Researcher: The target is RlpA, an endolytic peptidoglycan transglycosylase from Pseudomonadota, possibly just one domain of it. Its site is mostly β-strand, and the binder is an 84-residue helical minibinder.

Target sequence: MIVRAITVACVAFWLASAKGDAAGSCQRGVASFYGRWHHGKRTASGAPFDMNASTAASIRLPLGTMVLVTNLANGRSEVVRINDRGPYVRGRIIDLSQGTARRLGFEQAGLATVTVCVIRKAAAER

Starting binder: DIPEMYELFMMIEDITEEEFEKSLKKLLKKFKKNHSKEDTKKFEKKLKKLEKAFKKYLKTKSEESFVKVAKLAAKIMNFLVAHQ

Here is the predicted structure of the unmutated complex.
Amino acid sequence: MIVRAITVACVAFWLASAKGDAAGSCQRGVASFYGRWHHGKRTASGAPFDMNASTAASIRLPLGTMVLVTNLANGRSEVVRINDRGPYVRGRIIDLSQGTARRLGFEQAGLATVTVCVIRKAAAER
Amino acid sequence: DIPEMYELFMMIEDITEEEFEKSLKKLLKKFKKNHSKEDTKKFEKKLKKLEKAFKKYLKTKSEESFVKVAKLAAKIMNFLVAHQ
């Protein structure tokens, strides 16, 4: 368990150090999630929030950006689309859908330390 | 294994079909050395699904086909985490 988490963290850290473009650009920080109370409400993208979909809110990443989110405690990863804005809380870098948090294994804990790596830029920036 | 999958993830838009296939063969070879025949069969099946999705992505270059490749790659990473 600890060896698995260290291995994933080392790879994510190495990739974050890589020179260059948005692809391979990673950030480490705290993730939380939002769910049932927001389900069906309009996101910043205009689409309704689906708590079961693989989506997330970010202040900095353009809407439509695809990211790989890795929970550093257990090494689990999920592909998510940025479709909303926030969180507006210092120290939190991303708010995931509740379904994504469940699949990453931190729904009960409420928070996780993650890496967020861009794997595809938003269409508008391409 | 896991580092190699991470690298592949970051190169989906830039890798050639030949390079992708070579990477999958290397992944399978490394997995086979350290795992049972049963687990290797499961891993190979997942790699075949990923390869099919990647070929479709190369033809269409659509966001939908990219997402399919990326999600299959993530499932493989999670499989590797569970088996290491």

Modeller: The site includes hydrophobic target residues M66, L68, V79, C117 and I119, with R81 and R120 nearby. The binder faces it mainly with helices 1 and 4. Every structure and outcome here is computed, not measured. Each mutant is compared with the reference, the best design so far.

Researcher: Is M10->V + S62->Y + Q84->E deleterious to binding?

Modeller: Yes, severely, by prediction. No reliable docking emerges. In the reference, binder M10 in helix 1 rests against target C117 and I119, loop residue S62 grazes target R120, and terminal Q84 makes a backbone hydrogen bond with target R4. Valine may be too short, but the mutations cannot be separated.

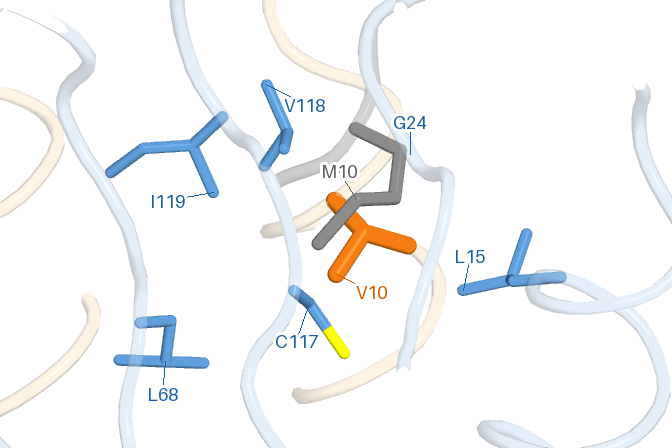
M10->V near target C117 and I119, with the old side chain gray, the new one orange and target residues blue. The close-ups each come from a single predicted structure, whose polar contacts are dashed; the text counts only contacts that most of the models share.

Researcher: Can I2->Y be regarded as beneficial?

Modeller: Yes, it is predicted to be, and becomes the reference. Binder I2, near the N-terminus, only brushes target V8, and tyrosine finds no lasting partner. Binder P3, Y6 and V81 also lose contact with target V11, A12 and G75, respectively. The contacts do not explain the gain.

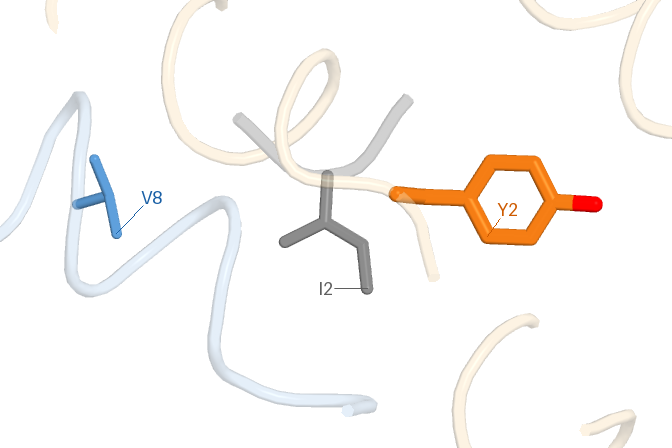
I2->Y with target V8.

Researcher: Would E63->D tighten or loosen the grip?

Modeller: Likely neither, in the model, so glutamate stays. This helix 4 residue trades its salt bridge with target R81 for bridges with target R120 and R126. The shorter acid still finds positive charge, which may explain the even exchange.

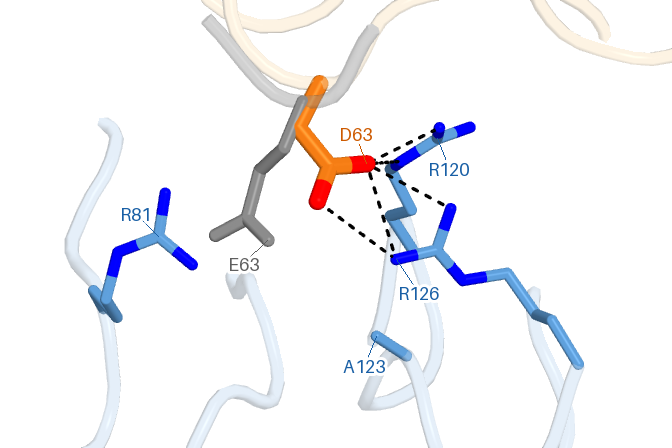
E63->D with target R81, R120 and R126.

Researcher: Would F9->W be an affinity-maturing change?

Modeller: No, predicted affinity erodes sharply. Binder F9, in helix 1, sits against the target's hydrophobic L68 and I119 patch, whereas the tryptophan mutant has no credible placement. Its double ring is probably too bulky.

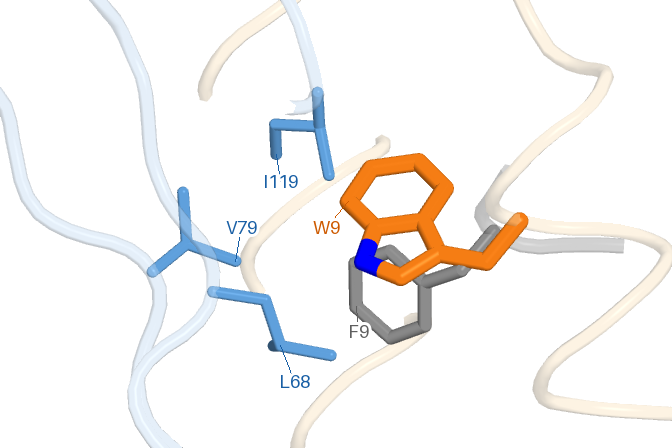
F9->W with target L68, V79 and I119.

Researcher: Is Y6->F a gain or a loss?

Modeller: A predicted gain, and it is carried forward. In the reference, this helix 1 tyrosine touches target C10 and L68. The binder shifts, and phenylalanine meets target L68 and C117. Dropping the hydroxyl plausibly lets the ring settle on a nonpolar surface without burying a polar group.

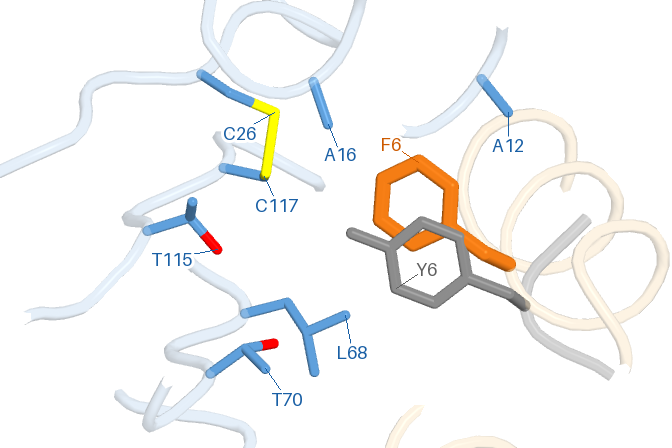
Y6->F with target L68, T70 and C117.

Researcher: If D1->S + F9->M + Q84->A were made, would binding suffer?

Modeller: No, modelled binding improves, and all three join the reference. Neither terminal residue holds the target before or after. Binder M9 keeps phenylalanine's contacts with target L68 and I119, and binder V67 gains contact with target M66. Flexible methionine may fit more easily, though no mutation can be credited alone.

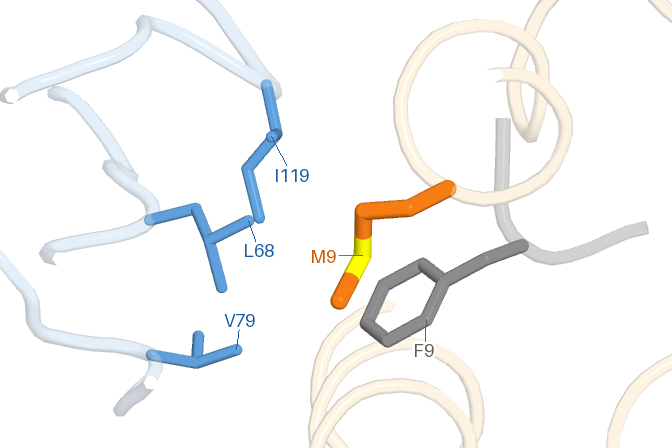
F9->M with target L68, V79 and I119.

Researcher: Is A70->G deleterious?

Modeller: Yes, it is predicted to be, so alanine stays. The methyl of binder A70, in helix 4, rests on target V79, which glycine scarcely reaches. The binder shifts, its F66 gaining target M66 and its M9 losing target I119. Glycine probably leaves a gap and may loosen the helix.

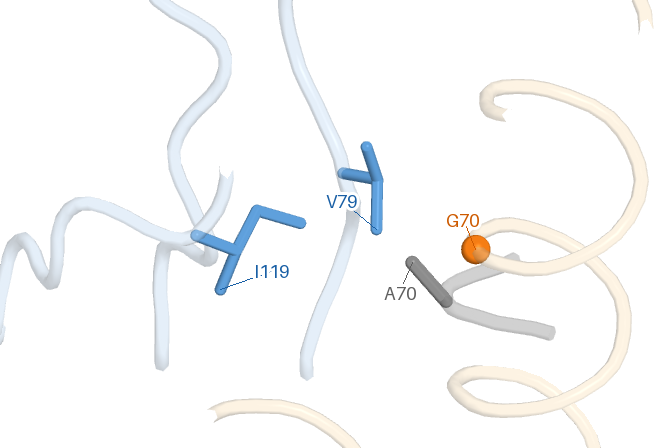
A70->G with target V79 and I119.

Researcher: Can E13->L + E19->Y + N78->H be regarded as beneficial?

Modeller: No, the prediction is strongly detrimental, with no dependable binding arrangement. In the reference, binder loop residue E13 forms a salt bridge with target R120, and N78 in helix 4 hydrogen-bonds to the backbone of target S77. Binder E19, in helix 2, has no regular partner. Leucine cannot pair with a charge and histidine may misfit the hydrogen bond, but their shares are unknown.

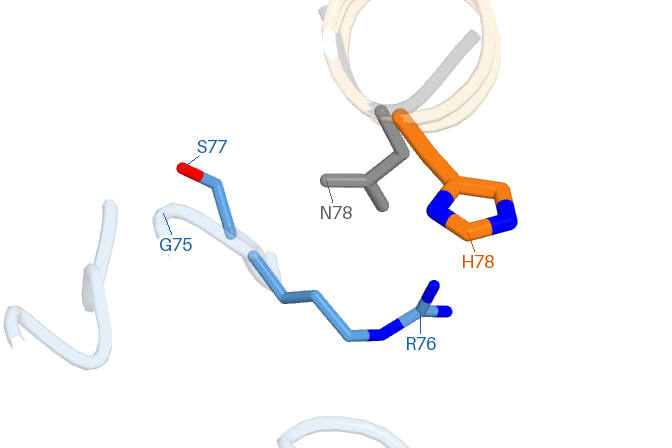
N78->H, laid onto the earlier design's pose, with target G75, R76 and S77.

Researcher: Would E63->D tighten or loosen the present reference's grip?

Modeller: Again neither, as predicted, and it is not kept. The binder moves, and its salt bridge again passes from target R81 to R120 and R126. The neighbouring arginines seem to accommodate either acid.

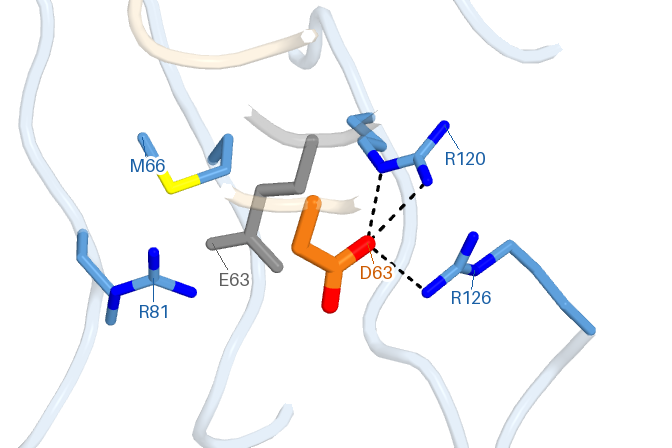
E63->D with target M66, R81, R120 and R126.

Researcher: Would L50->A mature affinity?

Modeller: No, computed affinity stays flat, and leucine remains. The binder repositions, but neither side chain at this helix 3 position engages the target consistently.

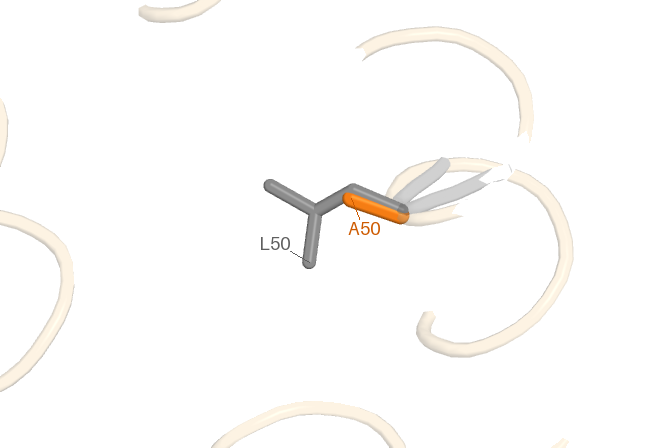
L50->A, with the old binder laid onto the new pose and no target residue close enough to draw.

Researcher: Is E7->A + F66->L + A70->V a gain or a loss?

Modeller: A large predicted loss. Binder position 7, in helix 1, has no stable contact either way. In helix 4, binder F66 lies against target I119 and R120, while leucine retains only R120. Binder V70 reaches target I119 as well as V79, and the pose changes. Lost ring packing or crowding by valine could each be responsible.

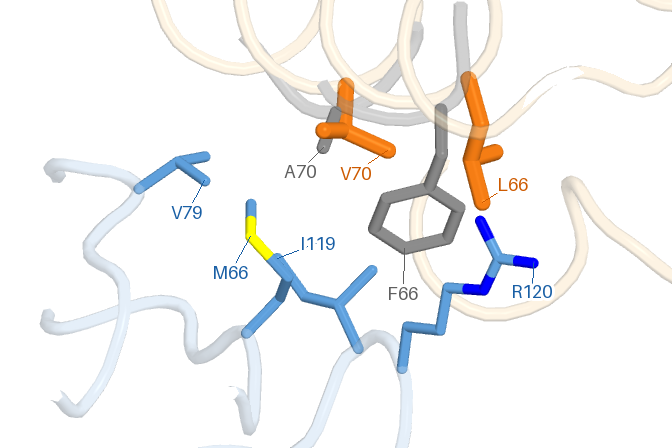
F66->L + A70->V with target V79, I119 and R120.

Researcher: If M9->I were made, would binding suffer?

Modeller: No, it is expected to hold steady, and methionine stays. Isoleucine keeps target L68 but loses I119, while binder M10 picks up target G24. Binder position 9 apparently accepts several medium-sized hydrophobic residues.

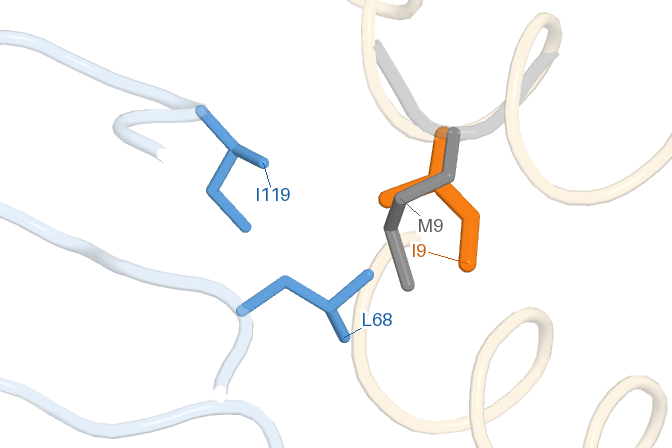
M9->I, with the old binder laid onto the new pose, beside target L68 and I119.

Researcher: Is K26->T deleterious?

Modeller: No, it is predicted to be neutral, and is not adopted. Neither lysine nor threonine at this helix 2 position has a persistent target partner.

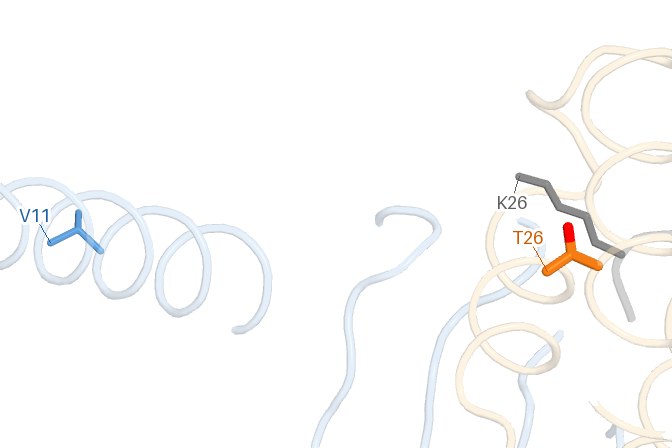
K26->T with target V11.

Researcher: Can E7->N + E13->D + E63->Q be regarded as beneficial?

Modeller: No, it is detrimental in the model. Binder position 7 remains unengaged. Binder D13 keeps the salt bridge with target R120 but loses glutamate's packing against it. Binder Q63 gives up the bridge to target R81 and hydrogen-bonds to R120, as binder Y57 now does. Less negative charge beside these arginines may hurt, although no mutation is isolated.

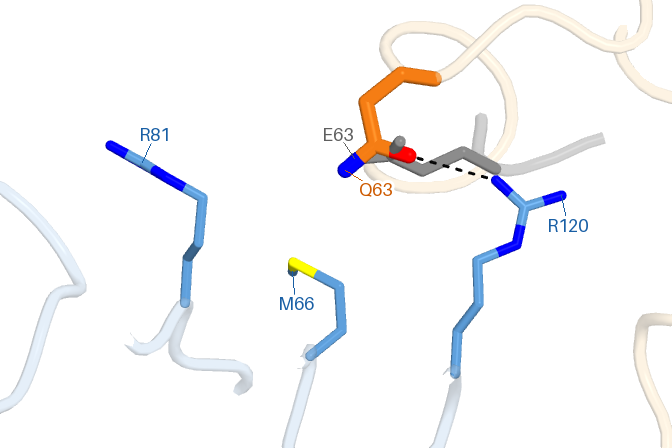
E63->Q with target M66, R81 and R120.

Researcher: Would F66->E tighten or loosen the grip?

Modeller: Loosen it greatly, by prediction. The binder's ring covers target I119 and R120, and with glutamate no convincing complex forms. An acid might seem suited to arginine, but this spot probably needs a broad nonpolar face.

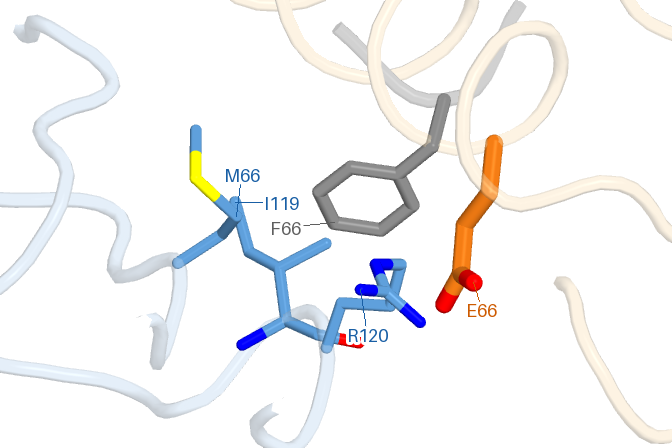
F66->E with target M66, I119 and R120.

Researcher: Would F66->Y mature affinity?

Modeller: No, predicted affinity erodes, though less than with glutamate. Tyrosine still leans on target R120, but replaces packing against target I119 with a hydrogen bond to its backbone. The binder shifts, its M10 reaching target A23 and G24. Accommodating the hydroxyl seems to cost more than the bond returns.

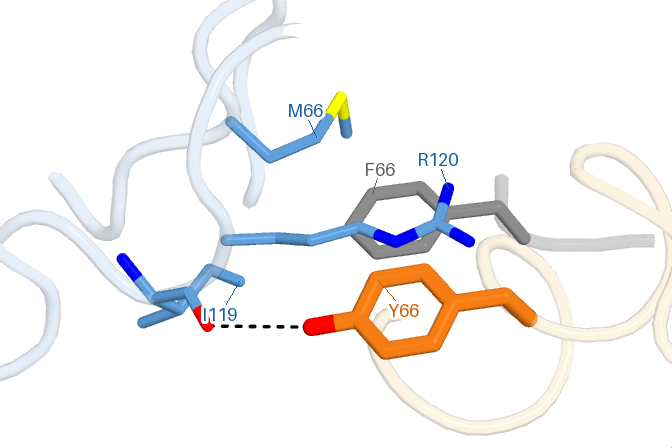
F66->Y with target M66, I119 and R120.

Researcher: Is V67->L + K68->R + A84->Q a gain or a loss?

Modeller: A predicted wash, so the reference stands. In helix 4, binder L67 touches target M66 as valine does, while binder positions 68 and 84 stay unengaged. As the binder moves, its E63 and F66 gain target M66 and its E13 loses packing against target R120. These changes may offset each other.

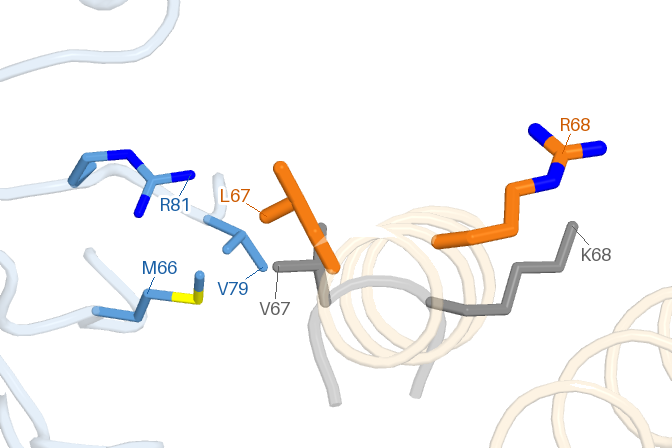
V67->L + K68->R with target M66, V79 and R81.

Researcher: If F66->Q were made, would binding suffer?

Modeller: Yes, modelled binding suffers badly. The ring that meets target I119 and R120 is gone, and no trustworthy placement remains. Glutamine is uncharged, so glutamate's result probably also reflects lost hydrophobic packing more than charge.

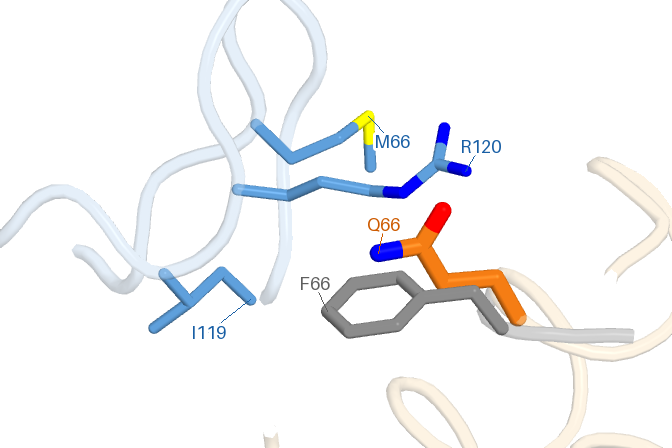
F66->Q, laid onto the earlier design's pose, with target M66, I119 and R120.

Researcher: Is M77->Y deleterious?

Modeller: Yes, strongly, by prediction, and methionine stays. Binder M77, in helix 4, nestles against target L68, whereas tyrosine only skims target G75 and S77. The binder shifts, its M9 losing target I119 and its M10 gaining target G24. The rigid ring probably cannot fit where methionine bends into place.

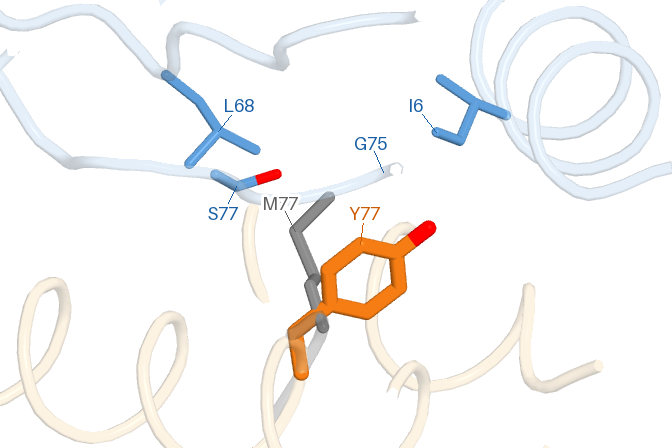
M77->Y with target L68, G75 and S77.

Researcher: Which design is best overall?

Modeller: The one carrying D1->S + I2->Y + Y6->F + F9->M + Q84->A. Its predicted binding is far better than the start's, and its interface is modelled with confidence.

Final binder: SYPEMFELMMMIEDITEEEFEKSLKKLLKKFKKNHSKEDTKKFEKKLKKLEKAFKKYLKTKSEESFVKVAKLAAKIMNFLVAHA

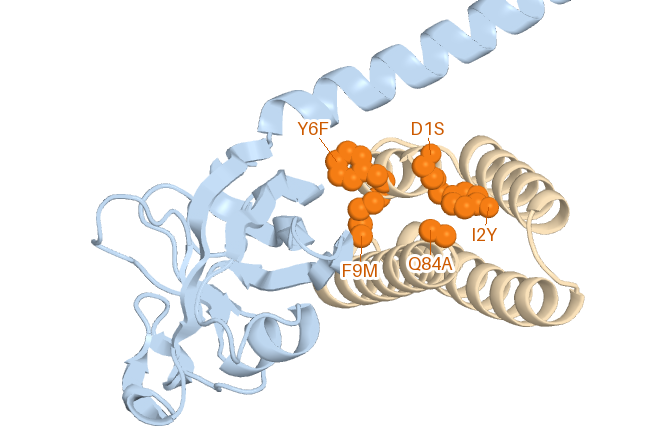
The whole final complex, with the target pale blue, the binder pale orange and side chains that differ from the start as orange spheres.

Researcher: What does this target want from a binder?

Modeller: The predictions favor a closely fitted hydrophobic face over target L68, V79, C117 and I119. In binder helix 1, that means phenylalanine at 6, a medium hydrophobic residue such as methionine or isoleucine at 9, and probably methionine at 10. In helix 4, they favor phenylalanine at 66, alanine at 70 and methionine at 77, with valine or leucine at 67 against target M66.

Around that face, the favored designs pair binder E13 with target R120, keep either acid at binder 63 beside the arginines, and retain binder N78 against the backbone of target S77. Support for these polar requirements is weaker, since they were removed only in combined mutants.

The predictions disfavor tryptophan at binder 9, tyrosine at 77, glycine at 70, and polar groups at 66, even tyrosine's hydroxyl.